Substitutions in a nanobody against an MGMT family protein

The target, an MGMT family protein from Bacillota: MTSFQKIVYEATKRIPFGKVATYQDIATMIGMPKAVRAVGNALHNNPEMITIPCHRIVNSRGGLARNFGFNGLNGQKALLENEGIVVKDYRVNLSVYRALTL

The starting nanobody, numbered sequentially along the chain: EVQLVESGGGLVQAGGSLRLFCAASGFSVSEYAMAWLRQAPGKRREWVALILRKGTEVYADSVKDRFTISRDNAKNTVSLQMNSLKPEDTAIYFCARLIRMKIELWGQGTQVTVSS

Folding the sequences together gives this model.
């Protein structure tokens, strides 16, 4: 596990239950606002799914990850809905659910 | 006192099937998300399957279509049906209760050994 991966995973753990963040939000949190694709790659390689709550990370339009481990779009949807987040057409309303401060 | 006790482990040949059981006492399995995790010797504990409060099942990709998690509210148990077993499924299997998606209680585990 690289130092970059550790930083991304620790930032991801700060997203509260019932809230989401974007990949850009994570990149900004770790001081690397241009590293959005690298953040996505780190999260795809998450060694501790559920414990590191990568299901709470969505794209800039609130869209879920097609390649999410644990059953793709439907797995991520189920995990988010378990936290009380409304998911429509595999999207989350960022104005309602985006964490304001991390 | 709240408790989880796993059972049903054993030795099975590759390609075989095994069913694990998790008996809960002191709380109702219907009120919580429940999970199976496993740990092979010298390896990190990994999530295998979850059954969420509303009954939705979520699986690790490595066990999808081979394992089935289920809940029996009348018996207050959670089970894991494991089909098409492979040597890499060899591990101690743990049942867990989740609160806000964090493990708050787990049992002592049951050993599953898959021989080639």
């Amino acid at each position: 596990m690289t130092s970059f991966q550790k930083i991304v995973y620790e930032a991801t753990k700060r997203i509260p239950f019932g809230k989401v963040a974007t990949y850009q939000d994570i990149a900004t949190m770790i001081g690397m606002p241009k590293a959005v694709r690298a953040v996505g790659n780190a999260l795809h390689n998450n060694p501790e799914m559920i414990t590191i709550p990568c299901h709470r990370i969505v794209n800039s339009r609130g869209g879920l990850a097609r390649n999410f481990g644990f059953n793709g779009l439907n797995g991520q949807k189920a995990l988010l809905e378990n936290e009380g987040i409304v998911v429509k057409d595999y999207r989350v309303n960022l104005s309602v659910y985006r964490a304001l401060t991390l | 006192e709240v408790q989880l006790v796993e059972s049903g482990g054993g030795l099975v040949q590759a390609g075989g099937s095994l069913r694990l059981f998790c008996a809960a006492s002191g709380f109702s399995v219907s009120e919580y998300a429940m999970a199976w995790l496993r740990q092979a010797p010298g390896k990190r504990r990994e999530w295998v399957a979850l059954i969420l409060r509303k009954g939705t099942e979520v699986y690790a990709d490595s066990v999808k279509d081979r394992f089935t998690i289920s809940r029996d509210n009348a018996k207050n148990t959670v089970s894991l049906q494991m089909n098409s077993l492979k040597p890499e499924d060899t591990a101690i299997y743990f049942c867990a209760r989740l609160i806000r998606m964090k493990i708050e209680l787990w049992g002592q585990g049951t050993q599953v050994t898959v021989s080639s």

Every structure and outcome here comes from computational prediction, and none from experiment.

1. Problem: The starting design is the first incumbent. Its L52, in CDR2, rests against target A78 and N82. Would you expect L52->W to destabilise the complex? Solution: Yes, the complex is predicted to be greatly destabilised. The mutant has no reliable docked position, probably because an indole ring is too bulky against this target helix.

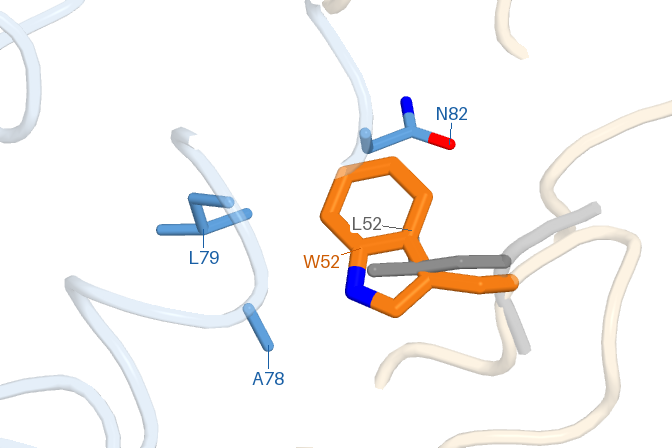
L52->W beside target A78, L79 and N82, with the old side chain gray, the new one orange and target residues blue. Only one of the repeated predictions is pictured each time, with dashes for its possible hydrogen bonds; some don't hold up in repeat predictions, and the text doesn't count them.

2. Problem: Is L52->I, at the same contact with target A78 and N82, a gain-of-affinity substitution? Solution: No, it reduces predicted affinity. I52 keeps both partners and binder M101 gains target E83, but binder L50 loses target I50 and binder K64 loses target N71. Branching next to the backbone may shift how the binder sits.

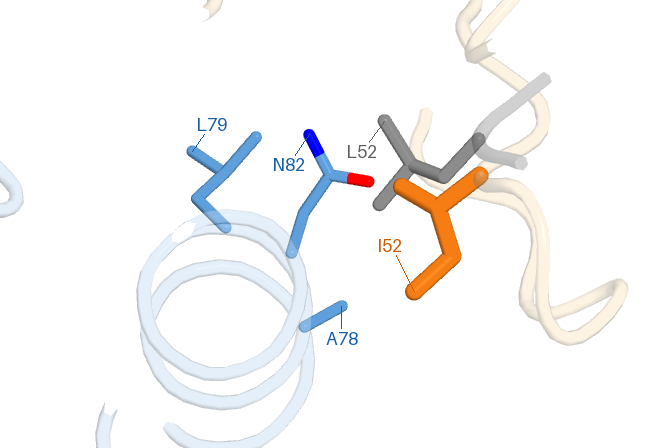
L52->I with target A78, L79 and N82.

3. Problem: Binder L50, also in CDR2, lies against target I50 and F70. Evaluate the effect of L50->T on affinity. Solution: Predicted affinity decreases sharply, and no convincing complex emerges. Threonine is shorter and partly polar, so it likely covers these two hydrophobic side chains poorly.

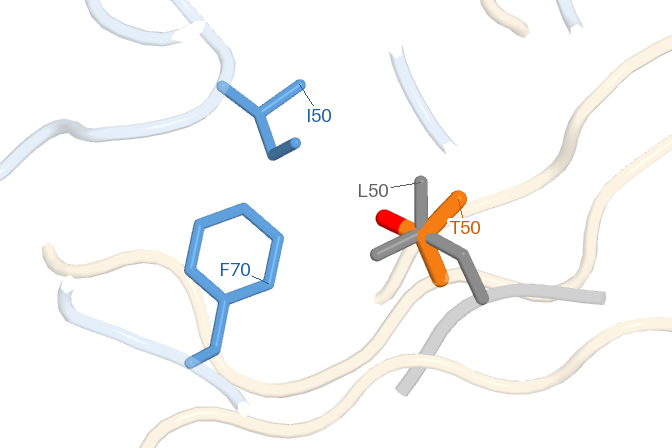
L50->T with target I50 and F70.

4. Problem: Binder M101, in CDR3, only grazes target F17, I50, L79, N82 and E83. Does the M101->I mutant gain or lose affinity? Solution: It loses a great deal of predicted affinity, and its placement becomes uncertain. Such light contacts hardly explain this, though a flexible methionine may fit among these residues where a branched side chain cannot.

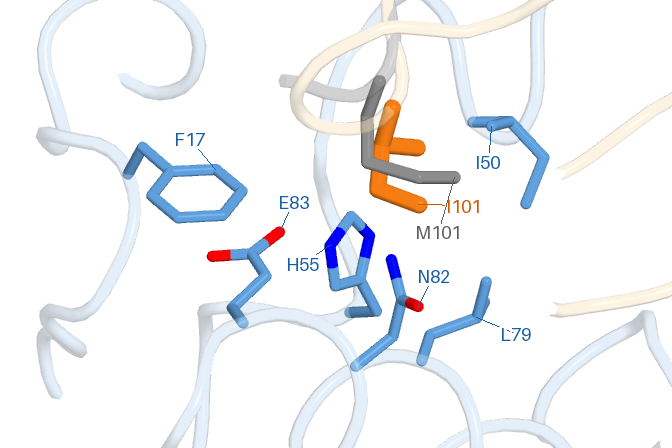
M101->I amid target F17, I50, L79, N82 and E83.

5. Problem: Binder R100, in CDR3, leans on target F17. Will R100->K let the binder engage the target more strongly? Solution: No, about as strongly in the model, so the incumbent keeps arginine. K100 also leans on F17, suggesting that either long, positively charged side chain can lie along the ring.

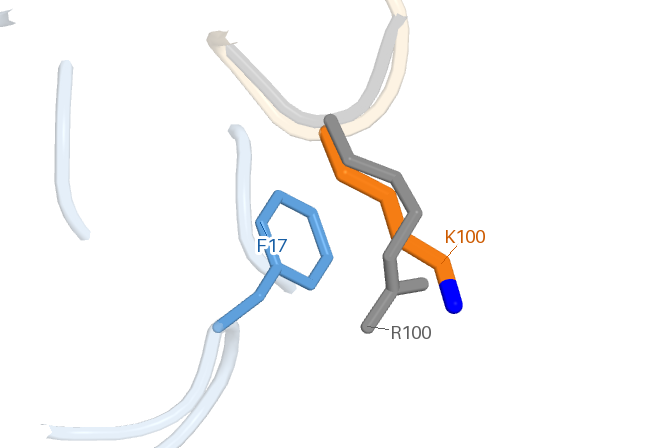
R100->K next to target F17.

6. Problem: Binder T56, in CDR2, touches target A78. Does T56->W strengthen the binder's hold? Solution: No, predicted binding gets weaker. W56 keeps A78 and reaches target E81, while binder K64 loses target N71. A rigid ring beside a carboxylate probably offers little and may nudge the binder out of place.

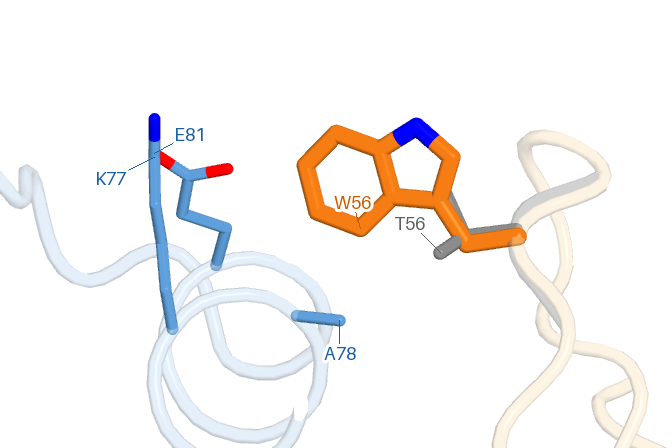
T56->W with target K77, A78 and E81.

7. Problem: Would you expect T56->R, replacing the same threonine against target A78, to destabilise the complex? Solution: No, predicted stability stays about the same, and T56 remains. The arginine keeps A78 and forms a salt bridge with target E81. Giving up water and flexibility may cost as much as the bridge returns.

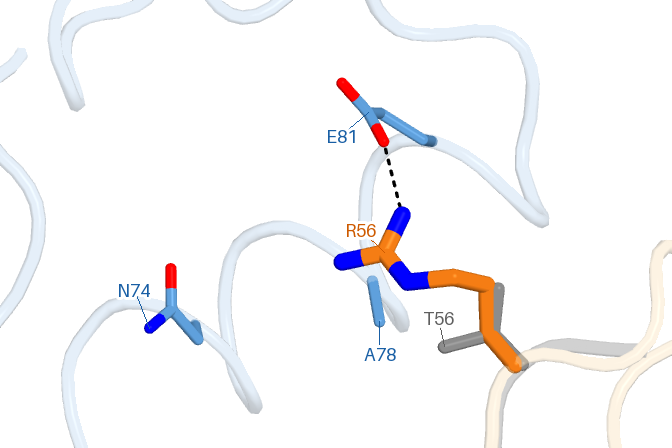
T56->R with target N74, A78 and E81.

8. Problem: Binder M101 lightly brushes target F17, I50, L79, N82 and E83. Is M101->K a gain-of-affinity substitution? Solution: No, it reduces predicted affinity severely, leaving no trustworthy binding mode. Lysine is flexible and unbranched, but its charge probably suits the hydrophobic neighbours badly, even with E83 nearby. Together with the isoleucine mutant, this suggests that both shape and nonpolar character matter.

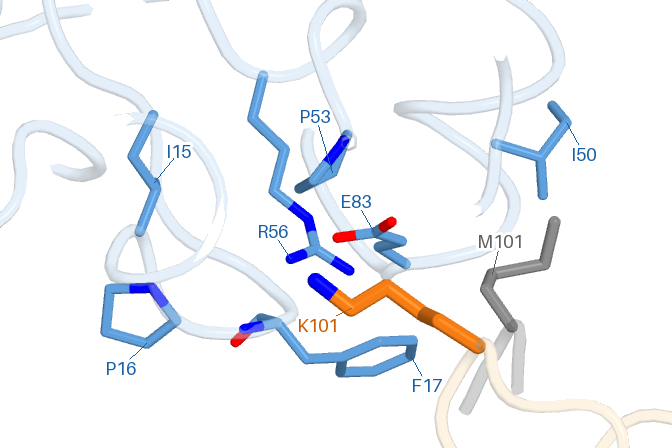
M101->K overlaid on the incumbent's pose, among target residues including F17, I50, R56 and E83.

9. Problem: Return to binder L52, against target A78 and N82. Evaluate the effect of L52->G on affinity. Solution: Predicted affinity decreases steeply, with no dependable docking. Removing the side chain presumably leaves a gap against the helix and loosens CDR2, so avoiding bulk is not enough.

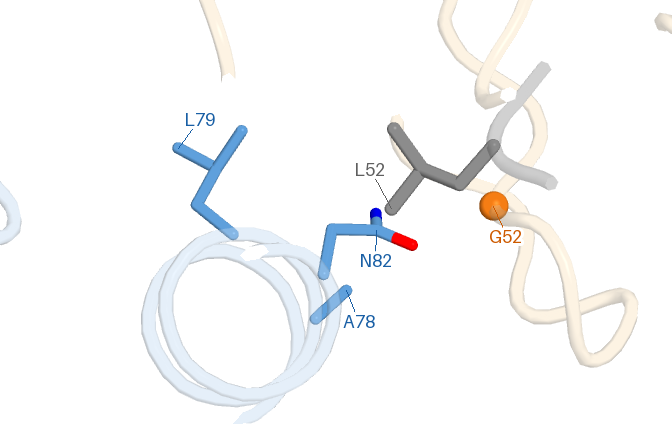
L52->G with target A78, L79 and N82.

10. Problem: Tell me whether L52->R, again replacing the leucine on target A78 and N82, gains or loses affinity. Solution: It loses much of its predicted affinity, and the binder finds no clear position. A long, charged side chain is probably hard to accommodate where leucine covers the methyl group of A78.

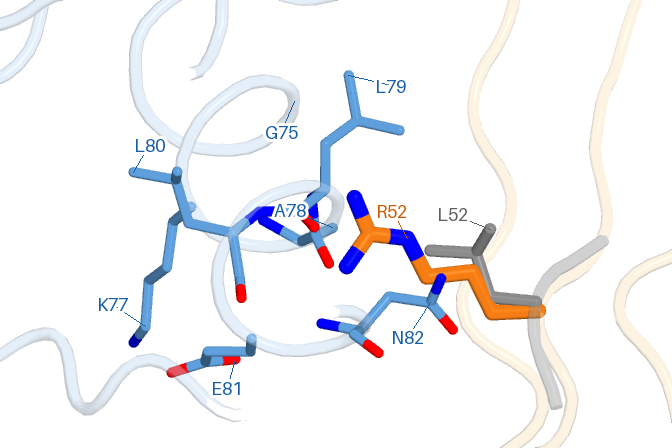
L52->R overlaid on the incumbent's pose, beside target residues including A78, L79, E81 and N82.

11. Problem: Will L52->E, putting an acid where leucine meets target A78 and N82, let the binder engage more strongly? Solution: No, far less strongly in the prediction, and the docking is unreliable. With both charges faring badly, as do larger, smaller and differently branched residues, the site seems to need leucine's shape and hydrophobicity together.

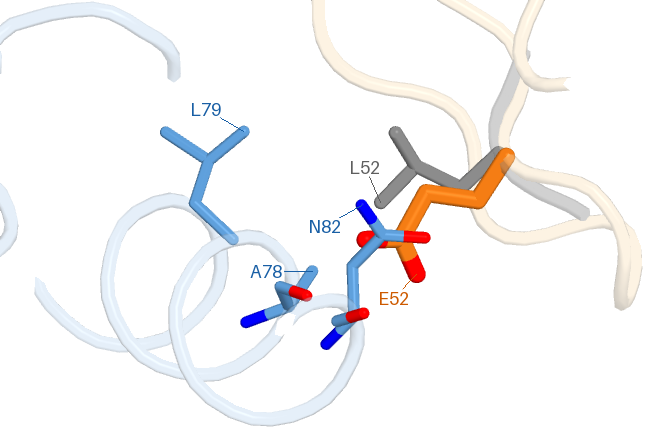
L52->E overlaid on the incumbent's pose, with target A78, L79 and N82.

12. Problem: Binder R100 lies along target F17. Does R100->W strengthen the binder's hold? Solution: No, predicted binding gets much weaker, with no credible arrangement of the two chains. Aromatic rings can stack, but the tolerance of lysine suggests that this position needs flexibility, positive charge or both.

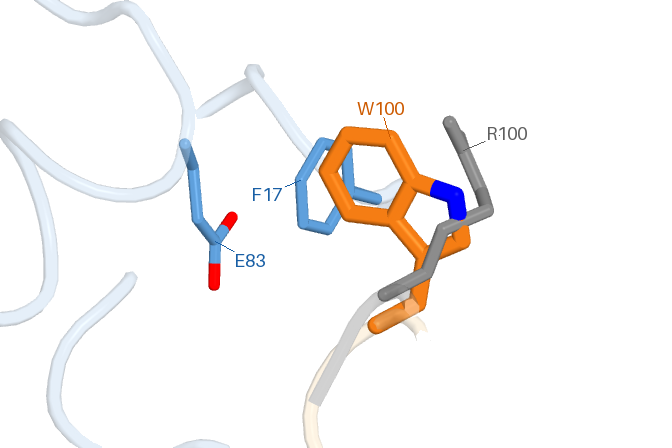
R100->W overlaid on the incumbent's pose, with target F17 and E83.

13. Problem: Binder V58, in CDR2, contacts target F70. Would you expect V58->L to destabilise the complex? Solution: No, the complex is predicted to be stabilised, and this mutant becomes the incumbent. L58 now meets target N71 and L79 instead of F70, while binder K64 lets go of N71. The longer hydrophobic side chain probably fills space between the target's loop and helix that valine cannot reach.

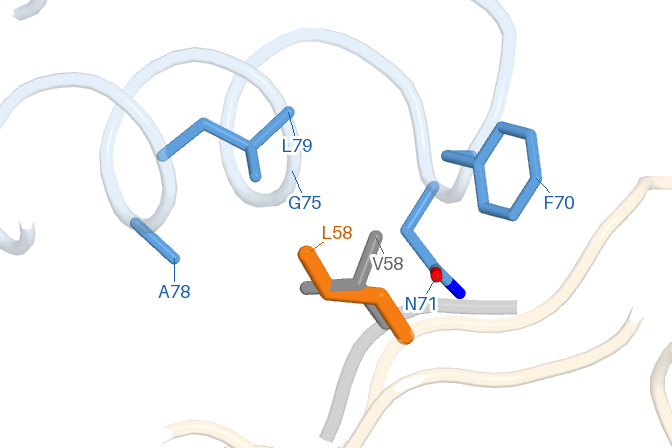
V58->L with target F70, N71, G75, A78 and L79.

14. Problem: Binder R53, in CDR2, makes only glancing contact with target N82. Is R53->D a gain-of-affinity substitution? Solution: No, predicted affinity is essentially unchanged, and R53 stays. D53 also just skims N82. Indifference to a charge reversal suggests that this side chain contributes little in the incumbent.

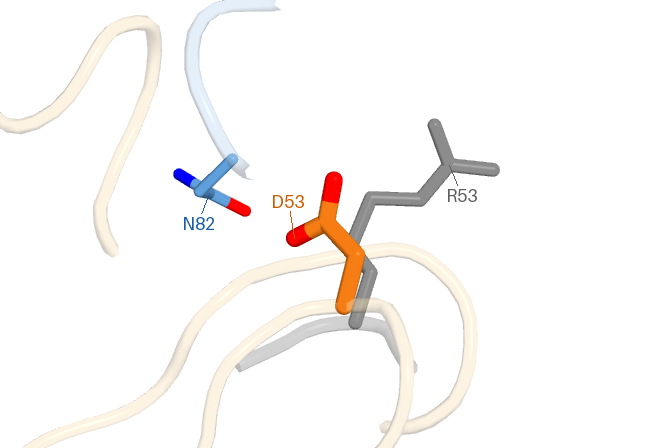
R53->D near target N82.

15. Problem: Binder A33, in CDR1, has no consistent contact with the target. Evaluate the effect of A33->D on affinity. Solution: Predicted affinity increases, and D33 joins L58 in the incumbent. The aspartate hydrogen-bonds to target N82, and binder D61 settles against target G69. The gain plausibly comes from giving the asparagine's amide an acceptor, which alanine's methyl group cannot supply.

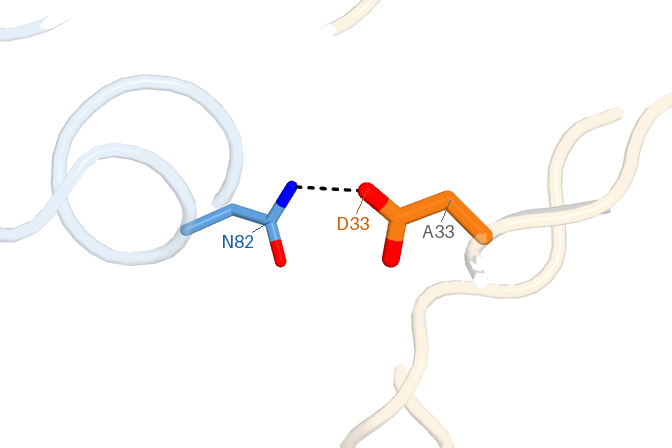
A33->D near target N82.

16. Problem: In the binder's CDR2, L52 touches target A78 and N82, L58 now touches target F70, N71 and L79, and the backbone of Y59 hydrogen-bonds to target N71. Does the L52->I + L58->R + Y59->F mutant gain or lose affinity? Solution: It loses heavily in predicted affinity and has no secure placement. The blame cannot be apportioned, although I52 alone was unfavorable earlier, and R58 would bring a charge between hydrophobic F70 and L79.

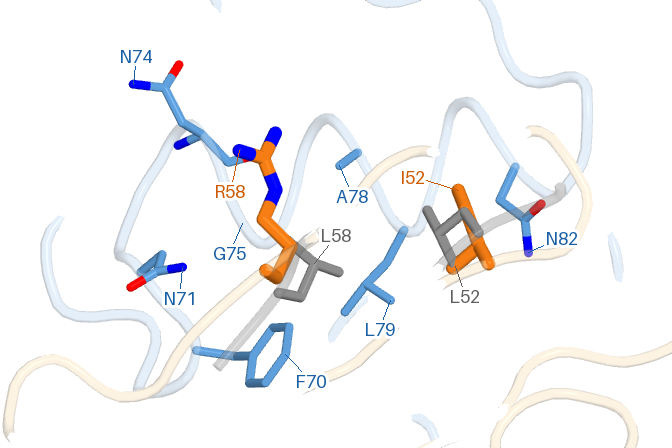
L58->R and L52->I with target residues including F70, N71, A78, L79 and N82.

17. Problem: Binder Y59 bonds to target N71 through its backbone, while K102 and E104, in CDR3, make no lasting target contact. Will Y59->I + K102->E + E104->D let the binder engage more strongly? Solution: Yes, more strongly in the model, and all three enter the incumbent. I59 keeps the backbone bond, and E102 and D104 still lack steady contacts. Binder D61 gains a backbone-to-backbone hydrogen bond with target G69, and binder M101 settles onto target L79 and E83. The benefit appears indirect, and this mutant alone cannot assign it to one substitution.

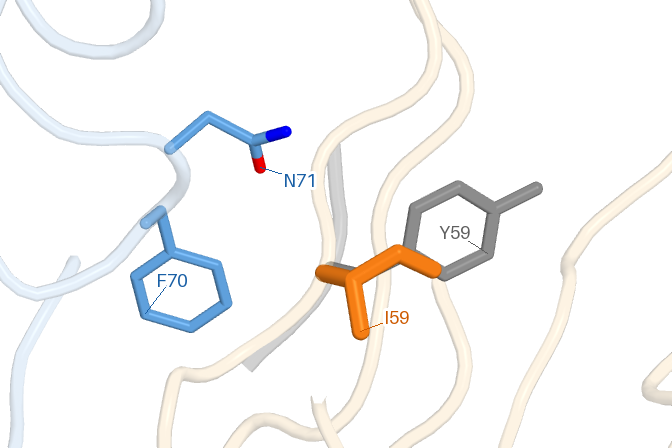
Y59->I with target F70 and N71.

18. Problem: Binder I59 hydrogen-bonds through its backbone to target N71. Does I59->Y, with E102 and D104 retained, strengthen the binder's hold? Solution: No, predicted binding gets weaker, so I59 stays. The backbone bond survives and binder W47 gains target F70, but binder L58 loses F70 and binder M101 loses target L79. Isoleucine therefore contributes in this background, perhaps by positioning its neighbours; the value of E102 and D104 remains unresolved.

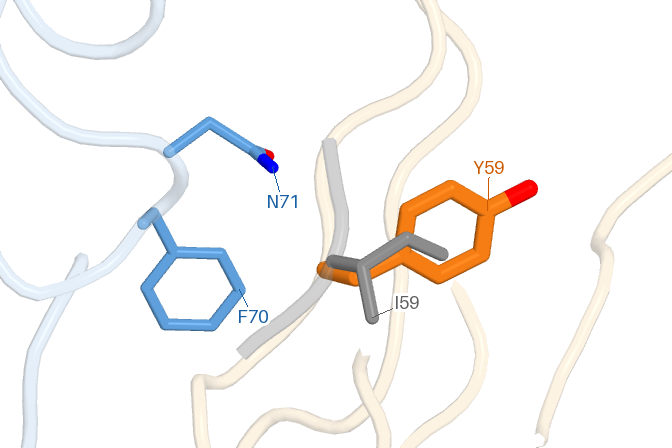
I59->Y with target F70 and N71.

The best design carries A33->D + V58->L + Y59->I + K102->E + E104->D. It is predicted to bind far better than the starting nanobody, and its interface is modelled with confidence.

Its sequence: EVQLVESGGGLVQAGGSLRLFCAASGFSVSEYDMAWLRQAPGKRREWVALILRKGTELIADSVKDRFTISRDNAKNTVSLQMNSLKPEDTAIYFCARLIRMEIDLWGQGTQVTVSS

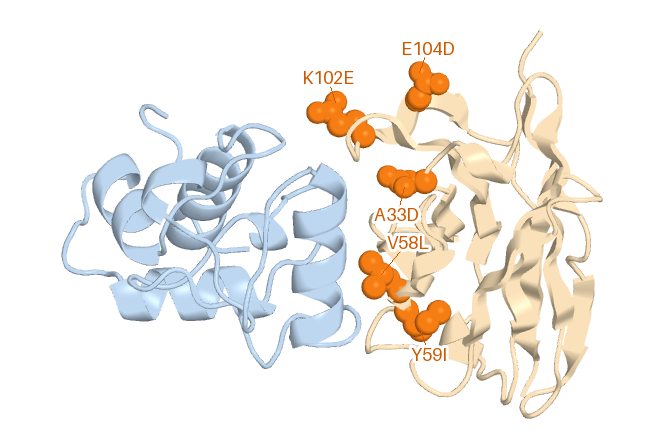
The final complex, with the target pale blue, the binder pale orange and the side chains that differ from the start as orange spheres.

What does this target want from a binder? The predictions favor closely fitted hydrophobic side chains at the centre: binder L50 on target I50 and F70, L52 on A78 and N82, L58 on F70, N71 and L79, and M101 on L79 and E83. At binder position 100, they favor arginine or lysine against target F17.

Around that centre, they favor a hydrogen-bond acceptor at binder position 33 for target N82, which binder R53 also hydrogen-bonds in the final model. Isoleucine is preferred to tyrosine at binder position 59, whose backbone holds target N71. The binder's framework adds contacts that no mutant tests directly: R44 forms a salt bridge with target E48, W47 lies on I50 and hydrogen-bonds to M49 and T51, A60 touches F70, and D61 bonds to the backbone of G69.

The predictions argue against tryptophan at binder positions 52, 56 and 100, charge or isoleucine at 52 and 101, and shorter side chains such as threonine at 50 or glycine at 52. They show no clear reward for a salt bridge from binder position 56 to target E81. What they favor is keeping the fitted core and extending it modestly toward target L79 and N82.